# Reshaping a minibinder's interface with a GGDEF domain protein

The target was a diguanylate cyclase (GGDEF) domain-containing protein from *Arboricoccus pini*: MHFFAFYDVLTGLPNRRLFLEKLLQSLEHARVINGMVAVLLLDLDRFRLINESLGFATGDQVLSAVAGRLVAQLGEQETTARLSSDEFIILVPNVGSVEAAGKMARHLLETIRSGLVLADHELSL

The starting design was a 67-residue minibinder: MSLFRLPYFVVDDDDDDVLPPNGSAVVSESSIFDEIVAIIRRLRDRDRDRDRDRDRFLRIVIAIVAV

Predicted structure:
């Protein structure tokens, strides 16, 4: 089984295929326990500008940094995947409430925004 | 046929509270991933079009699936 069949080369995150497998598993389990699943889309609104202004190497560093911060903040139960150049998707397989999902999203935004230091540059997201 | 209700919400970086549901949809299990992604992207695009804060770099959109 090839690593690339299930993982994004740049970030090491699950790809769309692996995410779908995890999503279907989580939905089946949630049906059994009458639970709720949350899916979060994180999107880098100005990512094209970073590539155009600072070059693709810097853009790749930003993507890798965001991926690392997401993994660091999320536990083993959550799954993060890269969907496209500027989109990450997060599976939360058992969320206790809509409020809890919202709080998680705000926490992720705050953590990722707390400043990224890249070679020769400092980015605030 | 398995169908899923998708109440979905927008959470932006200026909101301190849980947002009320922005809508809901019913989708089949065979199309659920594509439908979730489509719904979330539409919400992001709508929110982006209405957003007067041009300094925003990060955005998270939430879909909750009640089964």
């Amino acid at each position: 089984m090839h690593f690339f069949a299930f993982y994004d080369v740049l970030t090491g995150l699950p790809n769309r295929r692996l995410f779908l497998e995890k999503l279907l598993q989580s939905l089946e389990h949630a049906r059994v326990i009458n639970g709720m699943v949350a899916v979060l889309l994180l999107d880098l609104d100005r990512f094209r500008l970073i590539n155009e202004s600072l070059g693709f190497a810097t853009g790749d560093q930003v993507l890798s940094a965001v991926a690392g911060r997401l993994v660091a903040q999320l536990g083993e139960q959550e799954t993060t995947a890269r969907l496209s150049s500027d989109e990450f998707i997060i599976l939360v397989p058992n969320v206790g409430s809509v409020e809890a999902a919202g709080k998680m999203a705000r926490h992720l935004l705050e953590t990722i925004r707390s400043g990224l230091v890249l070679a020769d540059h400092e980015l605030s997201l | 046929m398995s169908l899923f209700r998708l109440p979905y919400f927008v959470v932006d970086d200026d909101d301190d509270d849980v947002l009320p549901p922005n809508g809901s949809a019913v989708v089949s299990e065979s199309s659920i991933f594509d439908e979730i992604v489509a719904i979330i992207r539409r919400l992001r695009d709508r929110d982006r079009d209405r957003d007067r804060d041009r300094d925003r770099f990060l955005r998270i959109v939430i879909a909750i699936v009640a089964v």

The site centred on a target strand running from Val37 to Leu44, which paired with the binder's third strand through backbone hydrogen bonds. On one face of this shared sheet, the binder's helix covered target Leu23, Leu27, Val39 and Leu41, and its arginines reached target Asp43, Asp45 and Glu87. On the other, binder side chains met the target helix carrying Val98, Ala105 and Leu109.

All structures and binding outcomes here were computed, not measured.

## The shared sheet and the helix above it

Trial 1 introduced D17E/V61A, which on this prediction would make binding no different. Binder loop residue Asp17 had only grazed target Arg106, and glutamate found no lasting partner. In the third strand, Ala61 kept valine's backbone hydrogen bond to target Leu41. A few contacts elsewhere lapsed without evident cost, including the salt bridge from binder Asp13 to target Arg113. The starting design stayed in place.

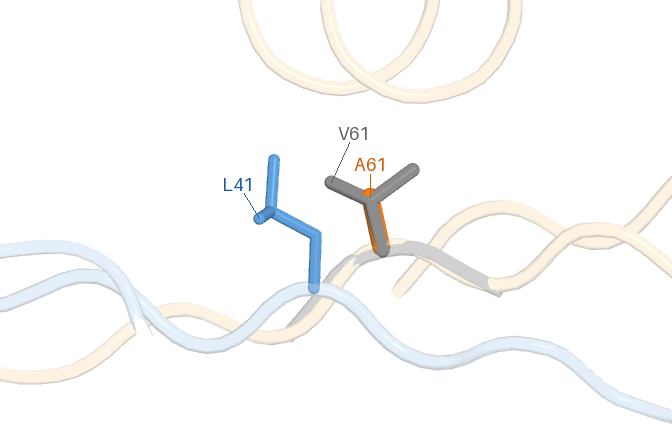
V61A beside target Leu41, with the old side chain gray, the new one orange and the target's residues blue. Throughout, dashed lines are the polar contacts of just the one model drawn; the text goes by what most predictions agree on, which may be fewer bonds.

Trial 2 put D12S/I40L on the binder, and predicted binding went up. In the loop, Ser12 gave up aspartate's faint contact with target Leu109. In the helix, binder Leu40 lay against target Val39 and Leu41 as isoleucine had, while binder Val61 now also packed against target Leu41. Moving the side chain's branch outward may have improved the fit on this hydrophobic face, though neither mutation was tested alone. Both were carried forward in the best design so far.

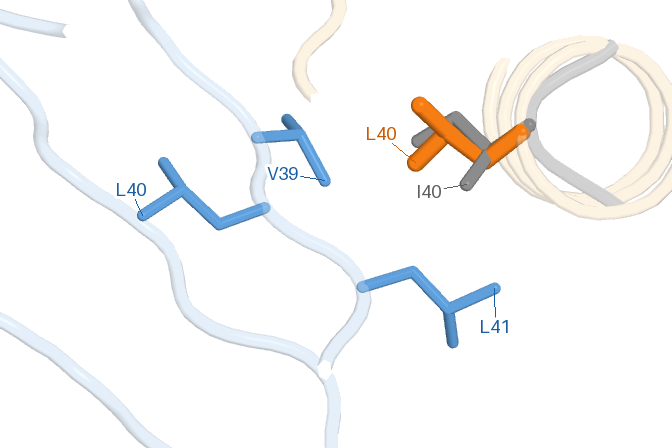
I40L with target Val39, Leu40 and Leu41.

In trial 3, V61A alone made for an essentially unchanged binder in the prediction. Alanine lost the newly acquired side-chain packing against target Leu41 but preserved the backbone hydrogen bond. That packing therefore seemed an unlikely explanation for the previous gain. Valine was retained.

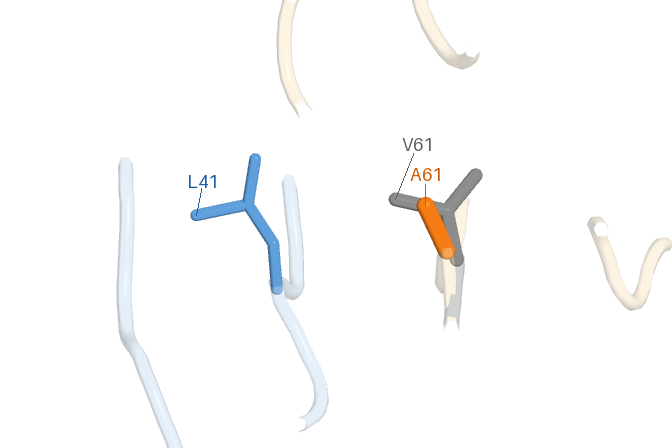
V61A next to target Leu41.

Trial 4 combined R59Y/I64W, which by the model would make binding weaker. Both sat in the binder's third strand. Tyr59 kept the backbone bond to target Asp43 but forfeited arginine's salt bridge to Asp45. Binder Ile64 had rested on target Met36 and Ala38, whereas tryptophan only skimmed Val37 and Ala38. Binder Phe57 also lost packing, including against target Leu44 and Ile50. The missing charge, an ill-fitting indole or both could have been responsible, and the pair was dropped.

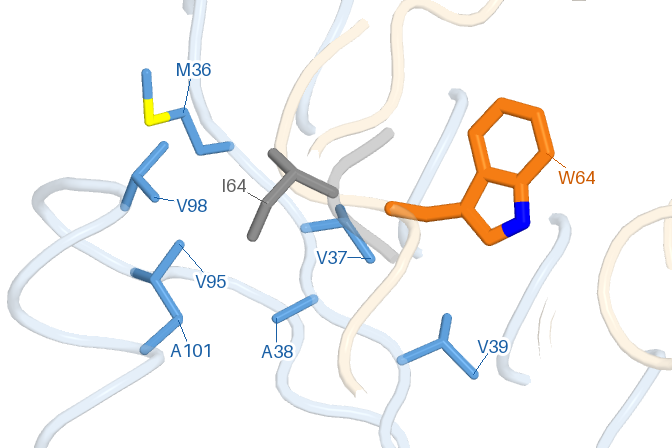
I64W among target Met36, Val37, Ala38 and Val98.

## The first strand and the flanking target helices

With F9W on the binder in trial 5, computed binding was flat against the best design so far. Either aromatic ring at this first-strand position lay on target Val98, so the larger one apparently offered little more to so small a partner. Elsewhere, binder Ile60 gained target Leu108, and binder Glu29 came near the like charge of target Glu28. Phenylalanine stayed.

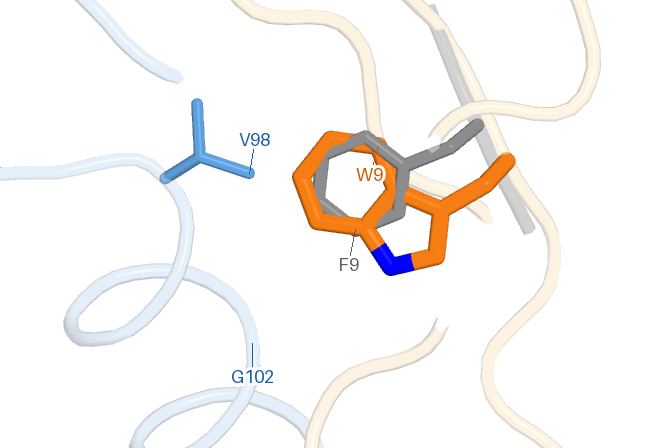
F9W with target Val98 and Gly102.

In trial 6, S2Q/F4M made for a binder of about the same predicted strength. Near the binder's N-terminus, Gln2 lost serine's glancing contact with target Arg31. Met4, in the first strand, kept phenylalanine's packing against target Leu27 but not against Arg31. A flexible hydrophobic chain seemed adequate for covering the leucine. Neither mutation was kept.

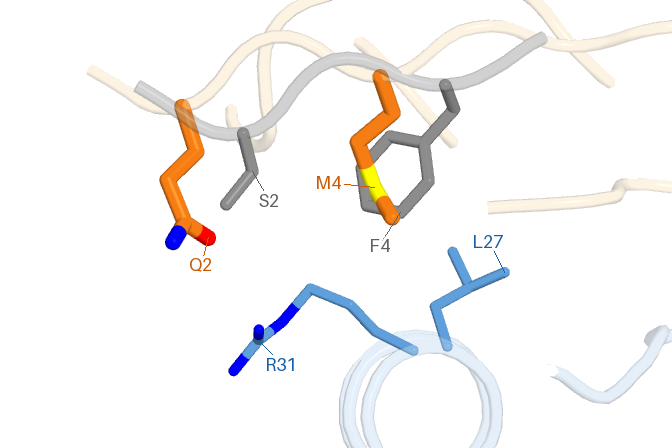
S2Q/F4M near target Leu27 and Arg31.

Trial 7 tested D34L, which on this prediction would leave binding much as it was. Asp34 in the binder's helix had formed a salt bridge with target Arg16, and leucine made no persistent contact in its place. Ion pairs often gain little over keeping both charges hydrated, which may have applied here. Aspartate remained.

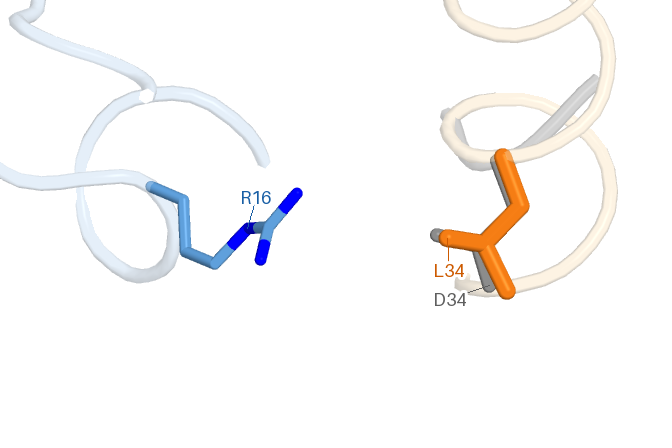
D34L beside target Arg16.

## The hydrophobic faces of the sheet

Trial 8 placed L40M/I60Q on the binder, and modelled binding went down. Binder Met40 kept target Val39 and Leu41 and added target Leu40. In the third strand, Ile60 had nestled among target Leu40, Leu42, Ala105 and Leu109; glutamine lost the first of these and hydrogen-bonded to the Ala105 backbone. That bond may not have repaid the cost of burying an amide among leucines, although the methionine could also have contributed. Both were discarded.

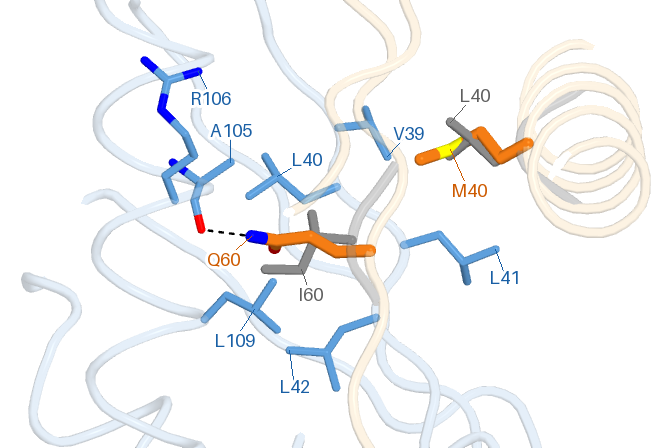
L40M/I60Q with target Val39, Leu40, Leu41, Leu42, Ala105 and Leu109.

In trial 9, P7I made for a far better predicted binder against the target. Pro7, in the binder's first strand, had made no stable target contact, whereas isoleucine packed against target Val98. Proline also lacks a backbone NH and fits poorly within a sheet, while β-branched isoleucine favors strands. The large gain plausibly reflected both added hydrophobic contact and a better-formed strand. P7I joined D12S/I40L in the best design so far.

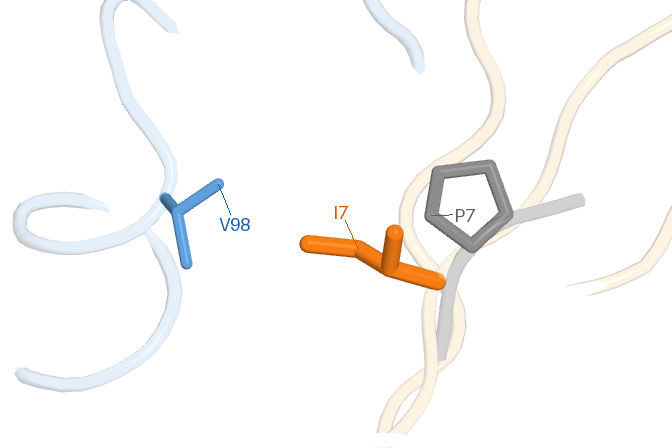
P7I beside target Val98.

## The loops and the N-terminal edge

Trial 10 introduced D15K, which as computed would make binding no different. Binder loop residue Asp15 had brushed target Arg106, and lysine had no consistent partner. Indifference to a charge reversal near an arginine suggested that this position mostly faced solvent. The mutation was not adopted.

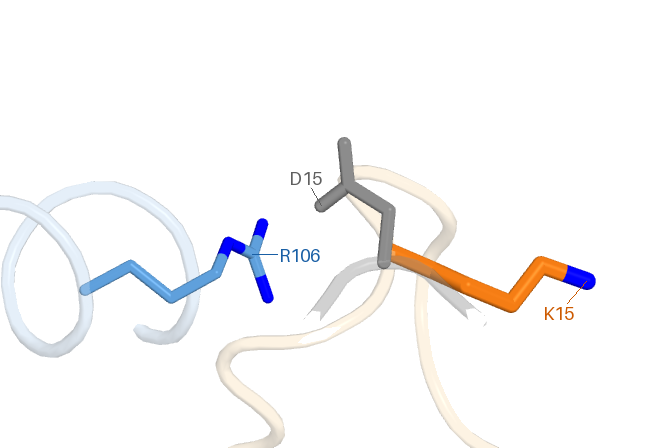
D15K near target Arg106.

With S2A on the binder in trial 11, predicted binding held level. Alanine, like serine, made only marginal contact with target Arg31, so the hydroxyl near the binder's tip appeared to add little. This agreed with the earlier tolerance of glutamine there. Ser2 stayed.

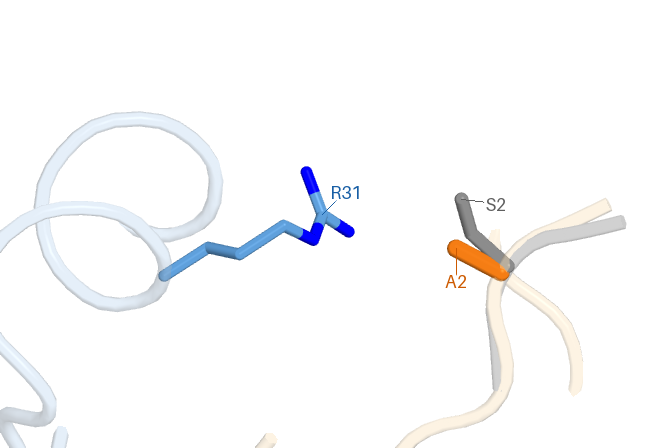
S2A near target Arg31.

In trial 12, D55E made for an unchanged binder in the model. Binder loop residue Asp55 had lightly touched target Arg46 and Leu125, and glutamate grazed only Arg46. The longer reach produced no salt bridge, and binder Phe57 lost its packing against target Leu125 with no clear penalty. Aspartate was kept.

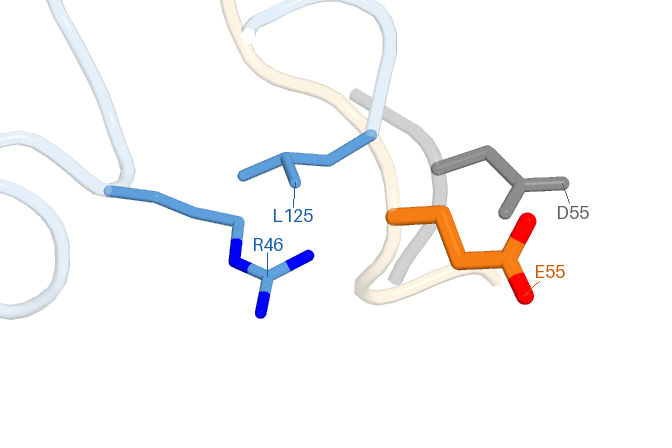
D55E with target Arg46 and Leu125.

Trial 13 paired L3Y/L40M, which on this prediction would weaken binding. In the binder's first strand, Tyr3 lost leucine's slight contact with target Arg31. In the helix, Met40 again reached target Val39, Leu40 and Leu41, and binder Val61 lost its packing against target Leu41, as it also had in trial 8. V61A had shed that packing harmlessly, so the contacts did not explain the decline. Methionine's greater flexibility was a possible cause in both trials, but L40M was never isolated. The pair was set aside.

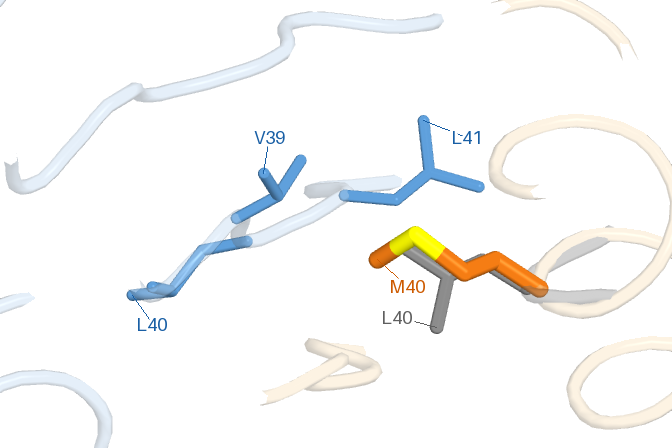
L40M with target Val39, Leu40 and Leu41.

## Along the pairing strand

Trial 14 put V61S on the binder, and expected binding stayed flat. Like alanine, serine preserved the backbone hydrogen bond to target Leu41 and gave up the side-chain packing. This position seemed to serve mainly through its main chain, tolerating even a small polar group. Val61 remained.

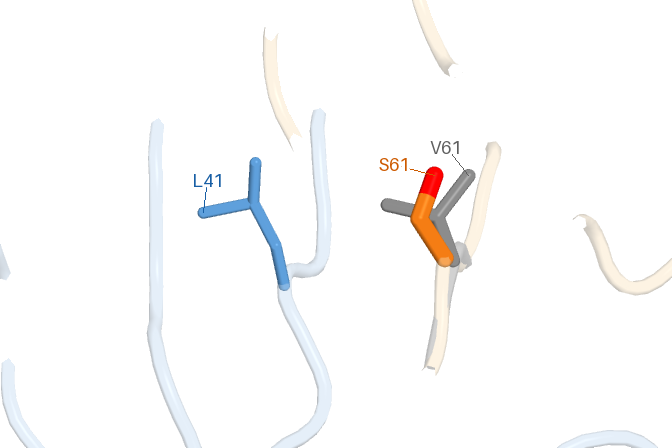
V61S beside target Leu41.

In trial 15, F57L/I64V made for a binder predicted to be about as good. In the loop before the third strand, Leu57 kept the backbone bond to target Asp45 but lost the ring's packing against Leu44, Arg46, Ile50 and Leu125. Binder Val64 held target Met36 and Val98 while losing Ala38. New contacts, from binder Phe9 to target Gly102 and binder Ala66 to target Met36, may have compensated, or the lost packing may have been worth little. Neither mutation went forward.

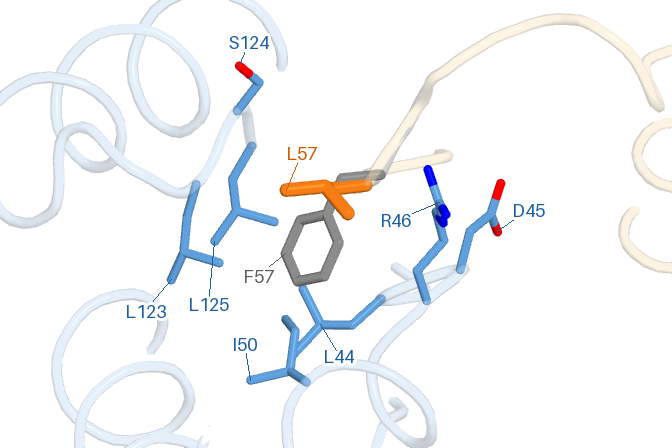
F57L among target Leu44, Asp45, Arg46, Ile50 and Leu125.

Trial 16 tested I64Y, which by the model would make binding far weaker. Binder Ile64 had fitted among target Met36, Ala38 and Val98. Tyrosine left Ala38 and extended to target Val95 and Ser97, while binder Ile7 lost its hold on Val98. The ring was probably too large for the recess and rearranged its surroundings, a reading consistent with the earlier pairs containing tryptophan and valine. Isoleucine stayed.

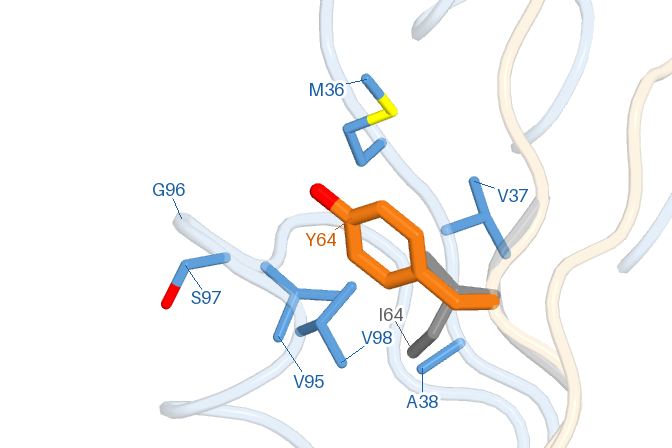
I64Y with target Met36, Ala38, Val95, Ser97 and Val98.

With L58Y on the binder in trial 17, computed binding was level with the best design so far. At the start of the third strand, tyrosine kept leucine's contacts with target Leu42, Leu109 and Ile112, added Leu44, Val66, Arg113 and Leu125, and hydrogen-bonded to the Ile112 backbone. Binder Ile7, however, again came away from target Val98. This end of the strand apparently had room for a ring, with any benefit perhaps offset by that distant loss. Leucine was retained.

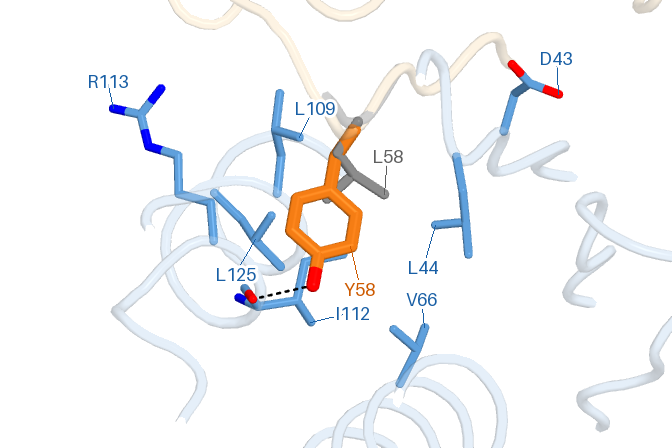
L58Y among target Leu44, Val66, Leu109, Ile112, Arg113 and Leu125.

In trial 18, I60D made for a far worse predicted binder. Isoleucine's packing against target Leu40, Leu42, Ala105 and Leu109 gave way to tenuous contacts with Leu41, Leu109 and Arg113. The disruption spread: binder Val61 lost its backbone bond to target Leu41, binder Ile62 left target Leu40, and binder Ile7 left target Val98. A carboxylate is costly to bury, and its exclusion from this hydrophobic pocket probably pulled the strand out of place. The mutation was rejected.

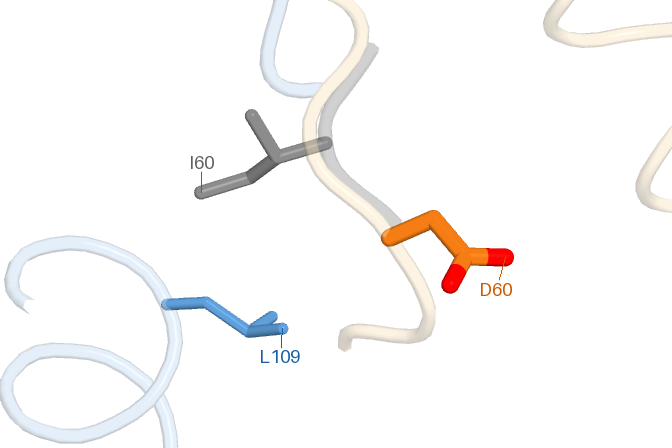
I60D near target Leu109, with the old binder laid onto the new pose.

## What this target wanted from a binder

The best design overall carried P7I/D12S/I40L and was predicted to bind far better than the start, with a confidently modelled interface: MSLFRLIYFVVSDDDDDVLPPNGSAVVSESSIFDEIVAILRRLRDRDRDRDRDRDRFLRIVIAIVAV

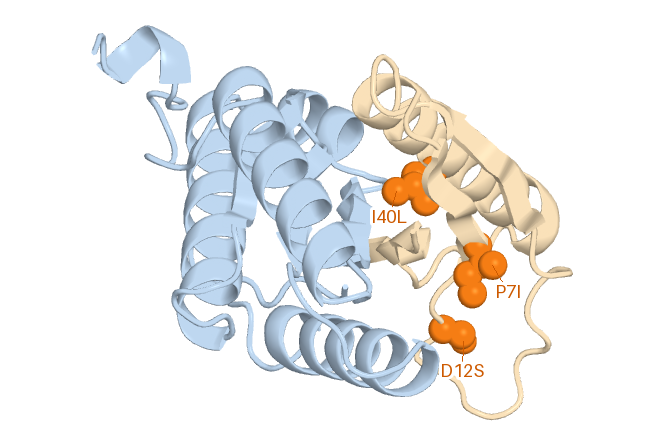
The whole final complex, with the target pale blue, the binder pale orange and side chains that differ from the start as orange spheres.

The predictions favored a binder that paired its backbone with the target from Val37 to Asp45 and covered both faces of the sheet with well-fitted hydrophobic side chains. On one face, they favored isoleucine at binder position 60, a compact branched residue at 64, and isoleucine over proline at 7, beside target Val98. On the other, the best design had leucine at binder position 40 over target Val39 and Leu41, although the evidence came only from paired mutations. Binder Phe33, Ile62 and the helix arginines facing the target's acidic patch also stayed engaged, but were never varied.

The clearest things to avoid, on these predictions, were an acidic side chain at binder position 60 and a bulky ring at 64. Gln60, Met40, Tyr3 and Tyr59 were suspect only as members of weaker pairs. Binder position 61 accepted small side chains with its backbone pairing intact, 58 accepted leucine or tyrosine, and changes to the acidic residues at 15, 34 and 55 made little difference. Modelled binding appeared to depend more on a side chain suiting its pocket than on how much of the target it touched.